Client: The target is a DUF6673 domain-containing protein from Eubacteriales Family XIII. Incertae Sedis.

Target sequence: MKNITIGKETFPFDAADLAARKKYCDALDQYIEAAKPIDAKYEASDKKQRDLLEQFEGICREAYAFIDKMFGEGAAIRALGENYNIDACIGAFETLNVAINEHDNNLIEKLPKKVK

Starting nanobody: QVQLQESGGGLVQAGGSLRLSCAASGRTSRIFIMGWFRKAPGKEREFVAAINLLNGTTYYADSVKGRFAFSRDNAKNTVYLQMNSLKPEDTAVYYCVATRILMTSVRDRDLYDYWGQGTQVTVSS

In silico complex, binder last:
């Protein structure tokens, strides 16, 4: 069984499974659309520390929604807890991206090489 | 952890074109956004363009929309900025930038973790 560890939770995830990849793409698209108004509010602000904190809180909330879309409702709180940490939220995206890139790089290495 | 190497700068006459390249090396699977900032003499660094590497979305400063085009080589960790219809006010040092932060506030220079050395673009009249 293939797994991925996010925070203190381990979830099934197989980067070769096309249904899993489609779920990842859909969840990522939803995150990006949800982040737009949050980022637009920061861009229009005085960009003081409180404005940045509000932006980070919104980004963490949407990262939690992204994790829940990937792994089921409640997954983000189980993995990362109720207290938002921006580095932990970034880490969830990094962990998935690394797993996907490692899979895709291994697949490319198995393909016949072509002269450039 | 991540190194960015720009190339493609130079001297060009107004109305001309240049293509900037930025090659990323190191732990590049952790880079979600790449882009370009520029610094003209006496000005602050300003946003030029960015691309979300996970879904291909591009962003442009209003001053370059329609003239500059972002692209990438998916097989390489390299992004390109095609700069057309260049004007003297485009003269600047162009910096490649990258971040692990997956957010759309791509215009905020303080959120970029990695910066290249810069490449000079000079547009003469």
């Amino acid at each position: 069984m293939k797994n991925i560890t996010i925070g203190k939770e381990t979830f099934p995830f197989d980067a070769a499974d096309l249904a899993a990849r489609k779920k990842y793409c859909d969840a990522l698209d939803q995150y990006i659309e949800a982040a737009k108004p949050i980022d637009a509010k920061y861009e229009a602000s005085d960009k003081k520390q409180r404005d940045l904190l509000e932006q980070f809180e919104g980004i963490c909330r949407e990262a939690y929604a992204f994790i829940d879309k990937m792994f089921g409702e409640g997954a983000a709180i189980r993995a990362l807890g109720e207290n938002y940490n921006i580095d932990a939220c970034i880490g969830a995206f990094e962990t998935l991206n690394v797993a996907i890139n490692e899979h895709d790089n291994n697949l490319i290495e198995k393909l016949p090489k072509k002269v450039k | 952890q991540v190194q960015l190497q720009e190339s493609g700068g130079g001297l060009v006459q107004a109305g001309g074109s240049l293509r900037l390249s930025c090659a990323a090396s190191g732990r590049t699977s952790r880079i979600f956004i790449m882009g370009w900032f520029r610094k003209a003499p006496g000005k602050e660094r300003e946003f030029v363009a960015a691309i979300n590497l996970l879904n291909g979305t591009t962003y442009y400063a209003d001053s370059v929309k329609g003239r500059f085009a972002f692209s990438r080589d998916n097989a390489k960790n390299t992004v390109y900025l095609q700069m057309n219809s260049l004007k003297p006010e485009d003269t600047a040092v162009y910096y490649c930038v990258a971040t692990r932060i997956l957010m759309t506030s791509v215009r905020d220079r303080d959120l970029y973790d990695y910066w290249g050395q810069g490449t000079q673009v000079t547009v003469s009249s």

Consultant: The structures and outcomes discussed here are a structural model's predictions, plausible but unconfirmed by measurement.

Client: Numbering straight along each chain, what happens on changing the binder's threonine 104 to aspartate?

Consultant: Thr104, in CDR3, lies against the target's Ile32, Lys36 and Asp39, and hydrogen bonds to Asp39 through both side chain and backbone. With aspartate, predicted affinity decreases sharply, and the model finds no reliable binding arrangement. The change probably replaces a hydrogen bond donor with a negative charge that Asp39 repels.

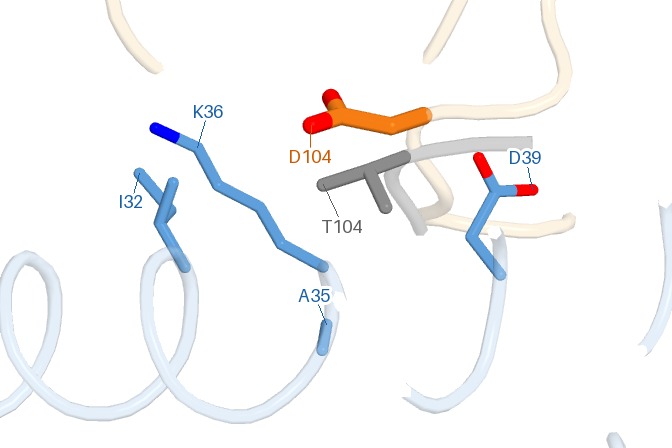
Threonine 104 to aspartate, with the old side chain gray, the new one orange, and the target's Ile32, Ala35, Lys36 and Asp39 blue. Dashes in these pictures mark polar contacts in a single prediction; the discussion ignores those that don't recur across predictions.

Client: What about the opposite charge, threonine 104 to lysine?

Consultant: This replaces the same threonine, anchored to the target's Asp39. The design comes out far behind in the prediction, again without a dependable placement. Lysine could in principle pair with Asp39, but both results suggest that the site depends on threonine's compact shape and hydroxyl.

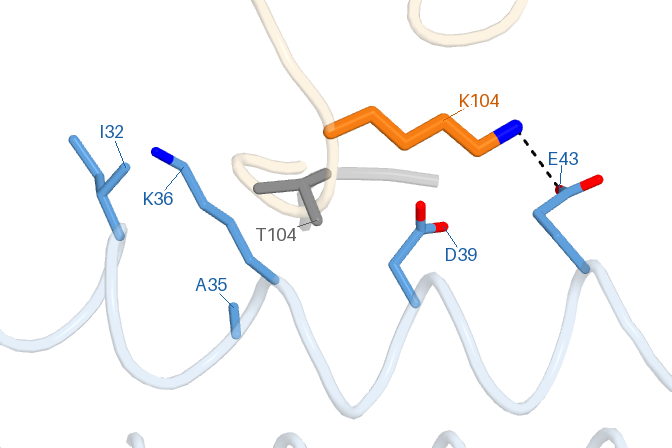
Threonine 104 to lysine, beside the target's Ile32, Lys36, Asp39 and Glu43.

Client: How does aspartate 108 to asparagine fare?

Consultant: Asp108, also in CDR3, only grazes the target's Tyr42 and Glu43. Predicted affinity increases, and this design becomes the parent sequence. Asn108 touches them just as lightly, but the binder's Phe32 now meets the target's Ile90, and its Arg100 forms a salt bridge with the target's Asp87. Removing a negative charge near Glu43 likely eases repulsion.

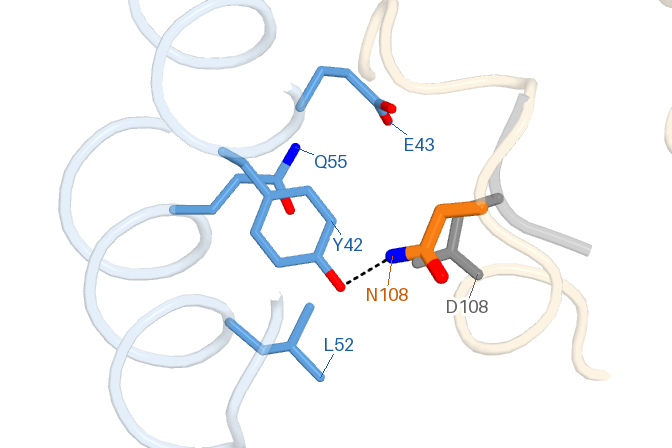
Aspartate 108 to asparagine, near the target's Tyr42, Glu43, Leu52 and Gln55.

Client: And threonine 104 to asparagine, on that parent sequence?

Consultant: Thr104 still hydrogen bonds to the target's Asp39. The change brings a large decrease in predicted affinity and leaves the complex uncertain. Asparagine is neutral and can donate hydrogen bonds, so charge alone cannot explain this position. Threonine's particular geometry seems to matter.

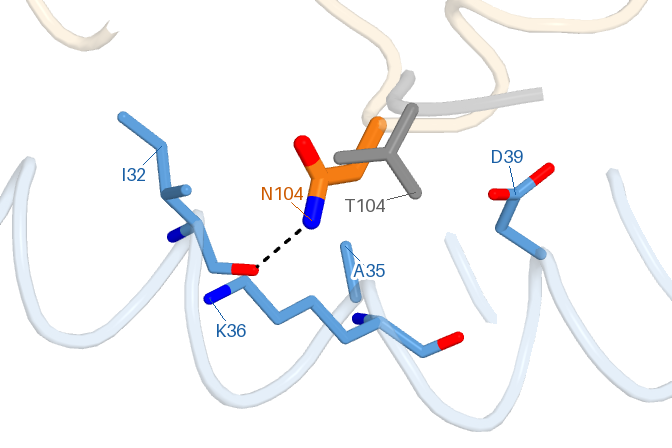
Threonine 104 to asparagine, with the target's Ile32, Ala35, Lys36 and Asp39.

Client: In CDR1, what does serine 29 to arginine do?

Consultant: Ser29 rests against the target's Glu94 and hydrogen bonds to it. Arginine puts the design well behind in the prediction, with no trustworthy binding mode. Although its charge complements glutamate, its long side chain may not fit where serine makes a close contact.

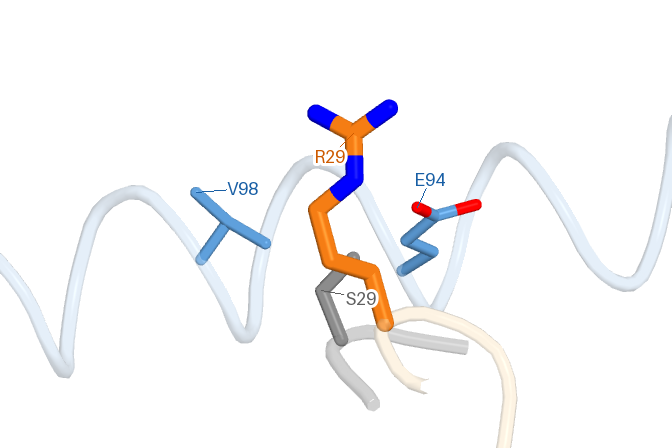
Serine 29 to arginine, next to the target's Glu94 and Val98.

Client: What comes of leucine 111 to phenylalanine?

Consultant: Leu111, in CDR3, has no consistent contact with the target. The design comes out ahead in the prediction and takes over as the parent sequence, keeping Asn108. Phe111 settles against the target's Tyr42 and Leu52, while the salt bridge from the binder's Arg100 to Asp87 disappears. The larger ring probably reaches a hydrophobic patch that leucine cannot cover.

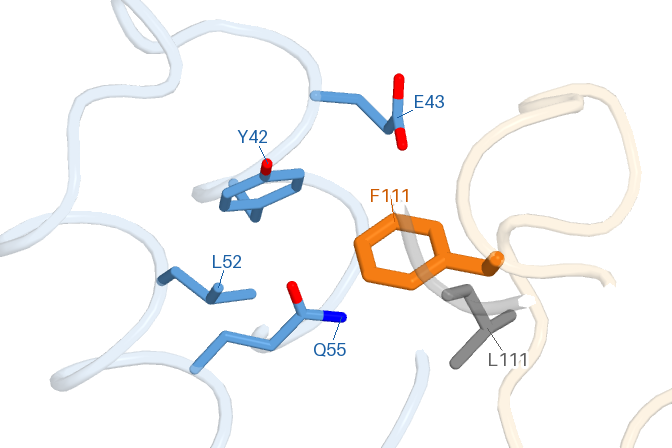
Leucine 111 to phenylalanine, among the target's Tyr42, Glu43, Leu52 and Gln55.

Client: How about phenylalanine 32 to glutamine?

Consultant: Phe32, in CDR1, presses against the target's Phe93 and Glu94. Predicted affinity decreases steeply, and the model cannot place the binder with confidence. A flexible, polar amide is presumably a poor substitute for a flat ring beside an aromatic partner.

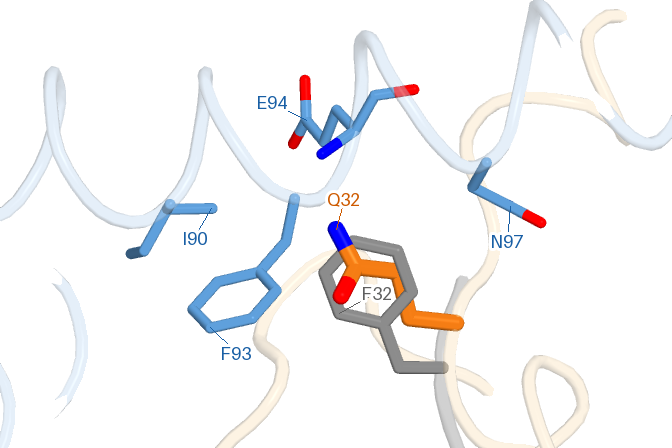
Phenylalanine 32 to glutamine, facing the target's Ile90, Phe93, Glu94 and Asn97.

Client: And phenylalanine 32 to lysine?

Consultant: The same ring is removed from the target's Phe93 and Glu94. This design lands far behind the parent sequence in the prediction, with its position unresolved. Any attraction to Glu94 apparently cannot make up for the lost hydrophobic packing.

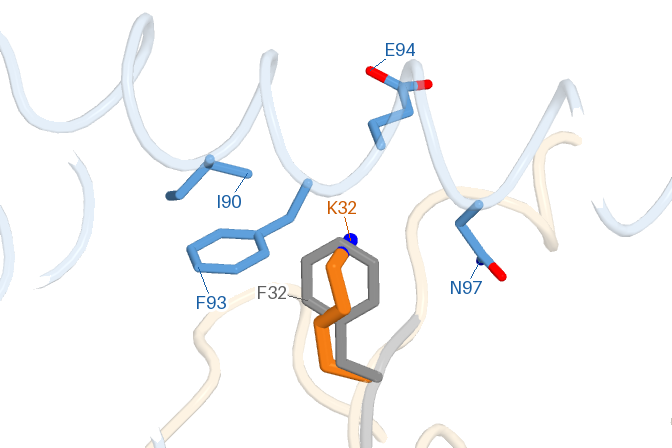
Phenylalanine 32 to lysine, laid onto the earlier design's pose, with the target's Ile90, Phe93, Glu94 and Asn97.

Client: What happens with serine 105 to isoleucine?

Consultant: Ser105, in CDR3, touches the target's Asp39 and Glu43 and hydrogen bonds to Glu43. Predicted affinity decreases greatly. Ile105 contacts Tyr42 and Gln55 and makes a backbone hydrogen bond to Asp39, but the Glu43 bond is gone. The binder's Ser29 gains the target's Asn101, while its Leu102 loses Ile32 and its Phe111 loses Tyr42. The extra bulk seems to shift the loop at its neighbors' expense.

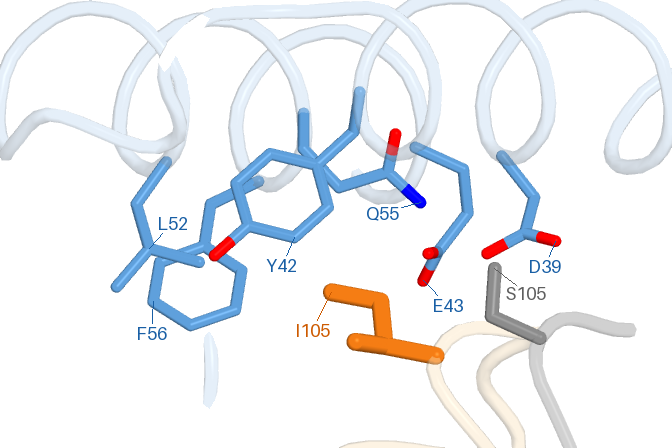
Serine 105 to isoleucine, surrounded by the target's Asp39, Tyr42, Glu43 and Gln55.

Client: What about serine 105 to threonine?

Consultant: Serine's hydroxyl supplies that bond to the target's Glu43, and threonine has one too. The design comes out far behind in the prediction. Thr105 still touches Asp39 and Glu43 and bonds to Asp39 through its backbone, but loses the Glu43 hydrogen bond. Threonine and isoleucine both branch close to the backbone, which this site may not accommodate.

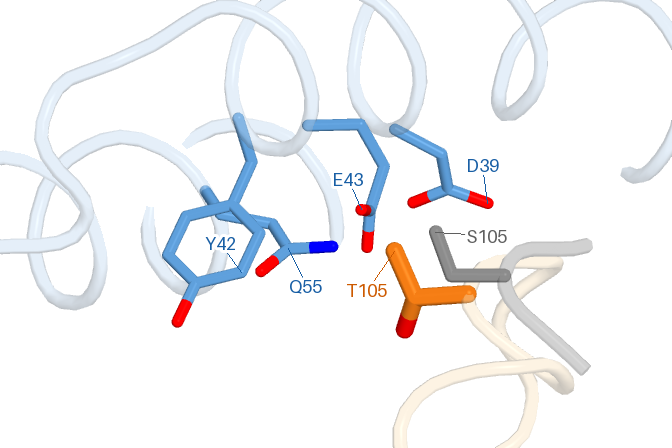
Serine 105 to threonine, alongside the target's Asp39, Tyr42, Glu43 and Gln55.

Client: How does arginine 27 to tyrosine turn out?

Consultant: Arg27, in CDR1, makes no lasting target contact in the parent sequence. There is a large decrease in predicted affinity, and no convincing complex emerges. The contacts do not explain this, though losing a positive charge near the target's Glu94 could contribute.

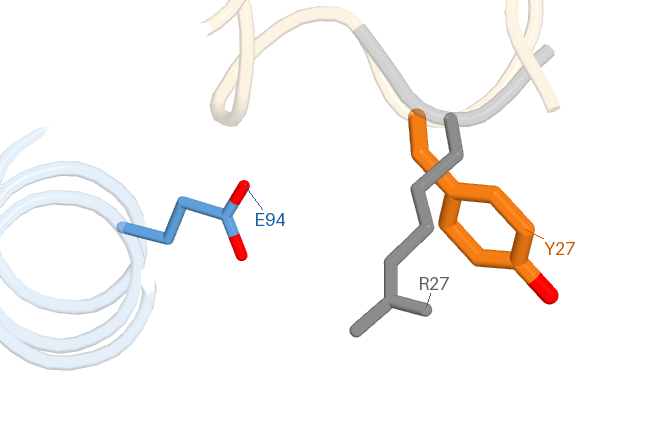
Arginine 27 to tyrosine, shown with the target's Glu94.

Client: In CDR2, what about asparagine 52 to tryptophan?

Consultant: Asn52 just brushes the target's Ile32. With tryptophan, the design falls a long way behind in the prediction. Trp52 does lie against Ile32, but the binder's Leu102 loses its own contact there. The big ring probably displaces an existing interaction, so a new hydrophobic contact need not be a net gain.

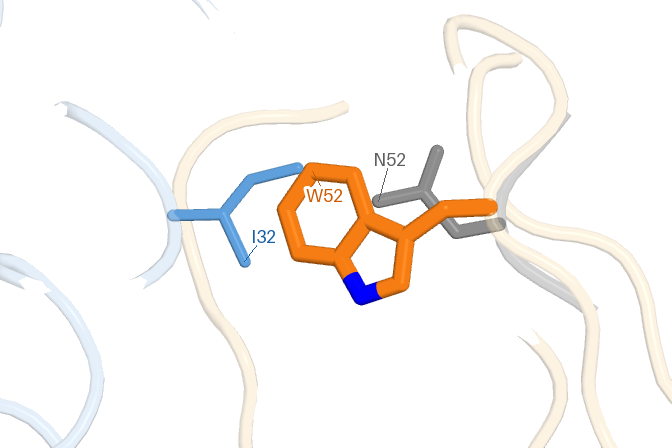
Asparagine 52 to tryptophan, beside the target's Ile32.

Client: And serine 29 to leucine?

Consultant: In this parent sequence, Ser29 hydrogen bonds to the target's Glu94 and, through its backbone, to Asn97. Predicted affinity decreases heavily, and the binder has no well-defined placement. Leucine and arginine differ in charge, but both are larger than serine and lack its hydroxyl, which suggests that a small polar side chain belongs here.

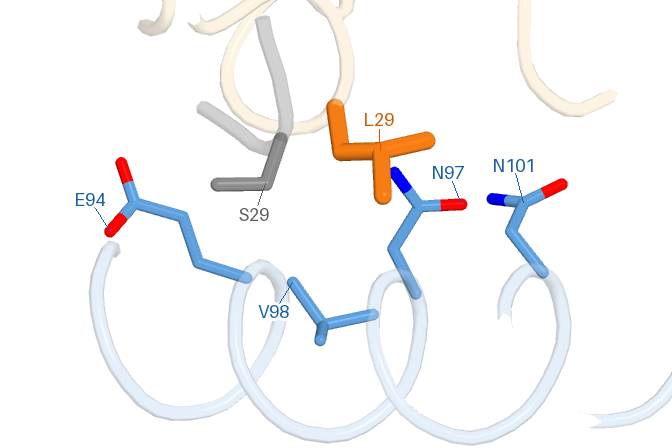
Serine 29 to leucine, near the target's Glu94, Asn97, Val98 and Asn101.

Client: What does arginine 30 to asparagine do?

Consultant: Arg30, in CDR1, lies against the target's Glu94 and forms a salt bridge with it. The design comes out ahead in the prediction, so Asn30 joins Asn108 and Phe111 in the parent sequence. Asn30 keeps touching Glu94 without the salt bridge. Meanwhile the binder's Arg100 regains its bridge to the target's Asp87, Asn108 packs against Glu43, and Phe111 reaches Gln55. The shorter side chain may let the whole binder seat better.

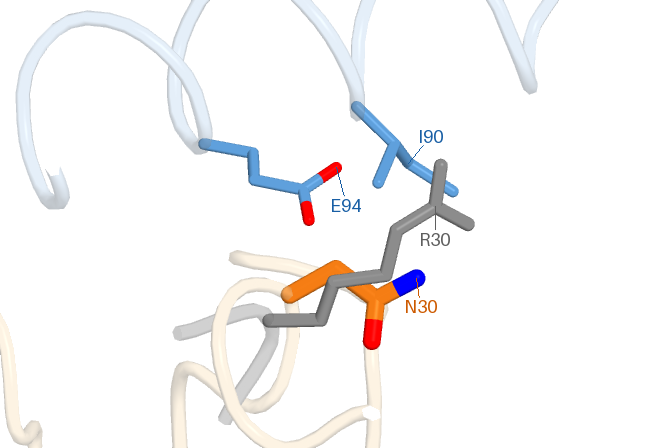
Arginine 30 to asparagine, with the target's Ile90 and Glu94.

Client: What about phenylalanine 32 to asparagine?

Consultant: Phe32 now covers the target's Ile90, Phe93 and Glu94. Predicted affinity decreases by a wide margin, and the model settles on no credible arrangement. Like glutamine and lysine, asparagine likely fails to supply the broad nonpolar surface this patch favors.

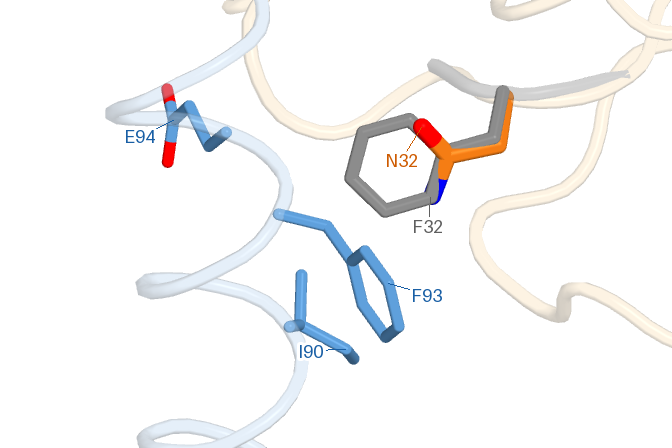
Phenylalanine 32 to asparagine, laid onto the earlier design's pose, against the target's Ile90, Phe93 and Glu94.

Client: Which design is best overall?

Consultant: The one combining arginine 30 to asparagine, aspartate 108 to asparagine and leucine 111 to phenylalanine. It comes out far ahead of the starting nanobody in the prediction, with a confidently modelled interface.

Its sequence is: QVQLQESGGGLVQAGGSLRLSCAASGRTSNIFIMGWFRKAPGKEREFVAAINLLNGTTYYADSVKGRFAFSRDNAKNTVYLQMNSLKPEDTAVYYCVATRILMTSVRNRDFYDYWGQGTQVTVSS

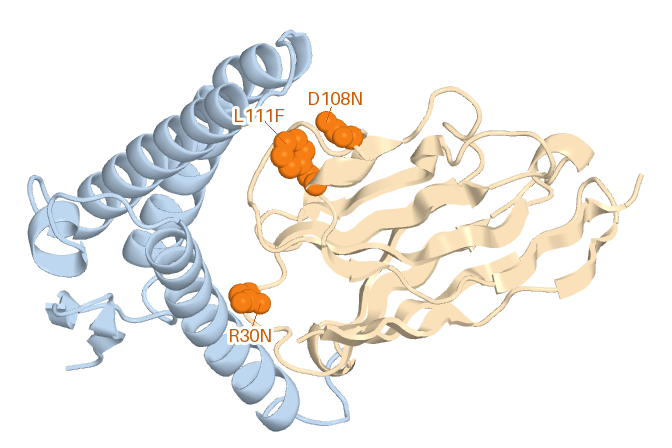
The whole final complex, with the target pale blue, the binder pale orange, and side chains that differ from the start as orange spheres.

Client: So what does this target want from a binder?

Consultant: The predictions favor hydrophobic packing flanked by small, precisely placed polar groups. The binder's Phe32 covers the target's Ile90, Phe93 and Glu94, and its Phe111 covers Tyr42, Leu52 and Gln55, so both positions suit aromatic rings. The binder's Leu102 meets the target's Tyr31, Ile32 and Phe93, and its Leu54 meets Leu28 and Asn97, though neither leucine is varied here.

Among the binder's polar positions, the predictions favor threonine at 104 for the target's Asp39, serine at 105 beside Glu43, and serine at 29 for Glu94. Neutral asparagine suits 30, and also 108, where it hydrogen bonds to Glu43 in the best design. There, the binder's Arg27 and Arg100 form salt bridges with the target's Glu94 and Asp87.

They disfavor negative charge facing the target's Asp39 or Glu43, polar replacements for the binder's Phe32, extra bulk at its positions 29, 52 and 105, and tyrosine at 27. A positive charge beside an acidic target residue is not enough by itself: the side chain apparently has to fit as well.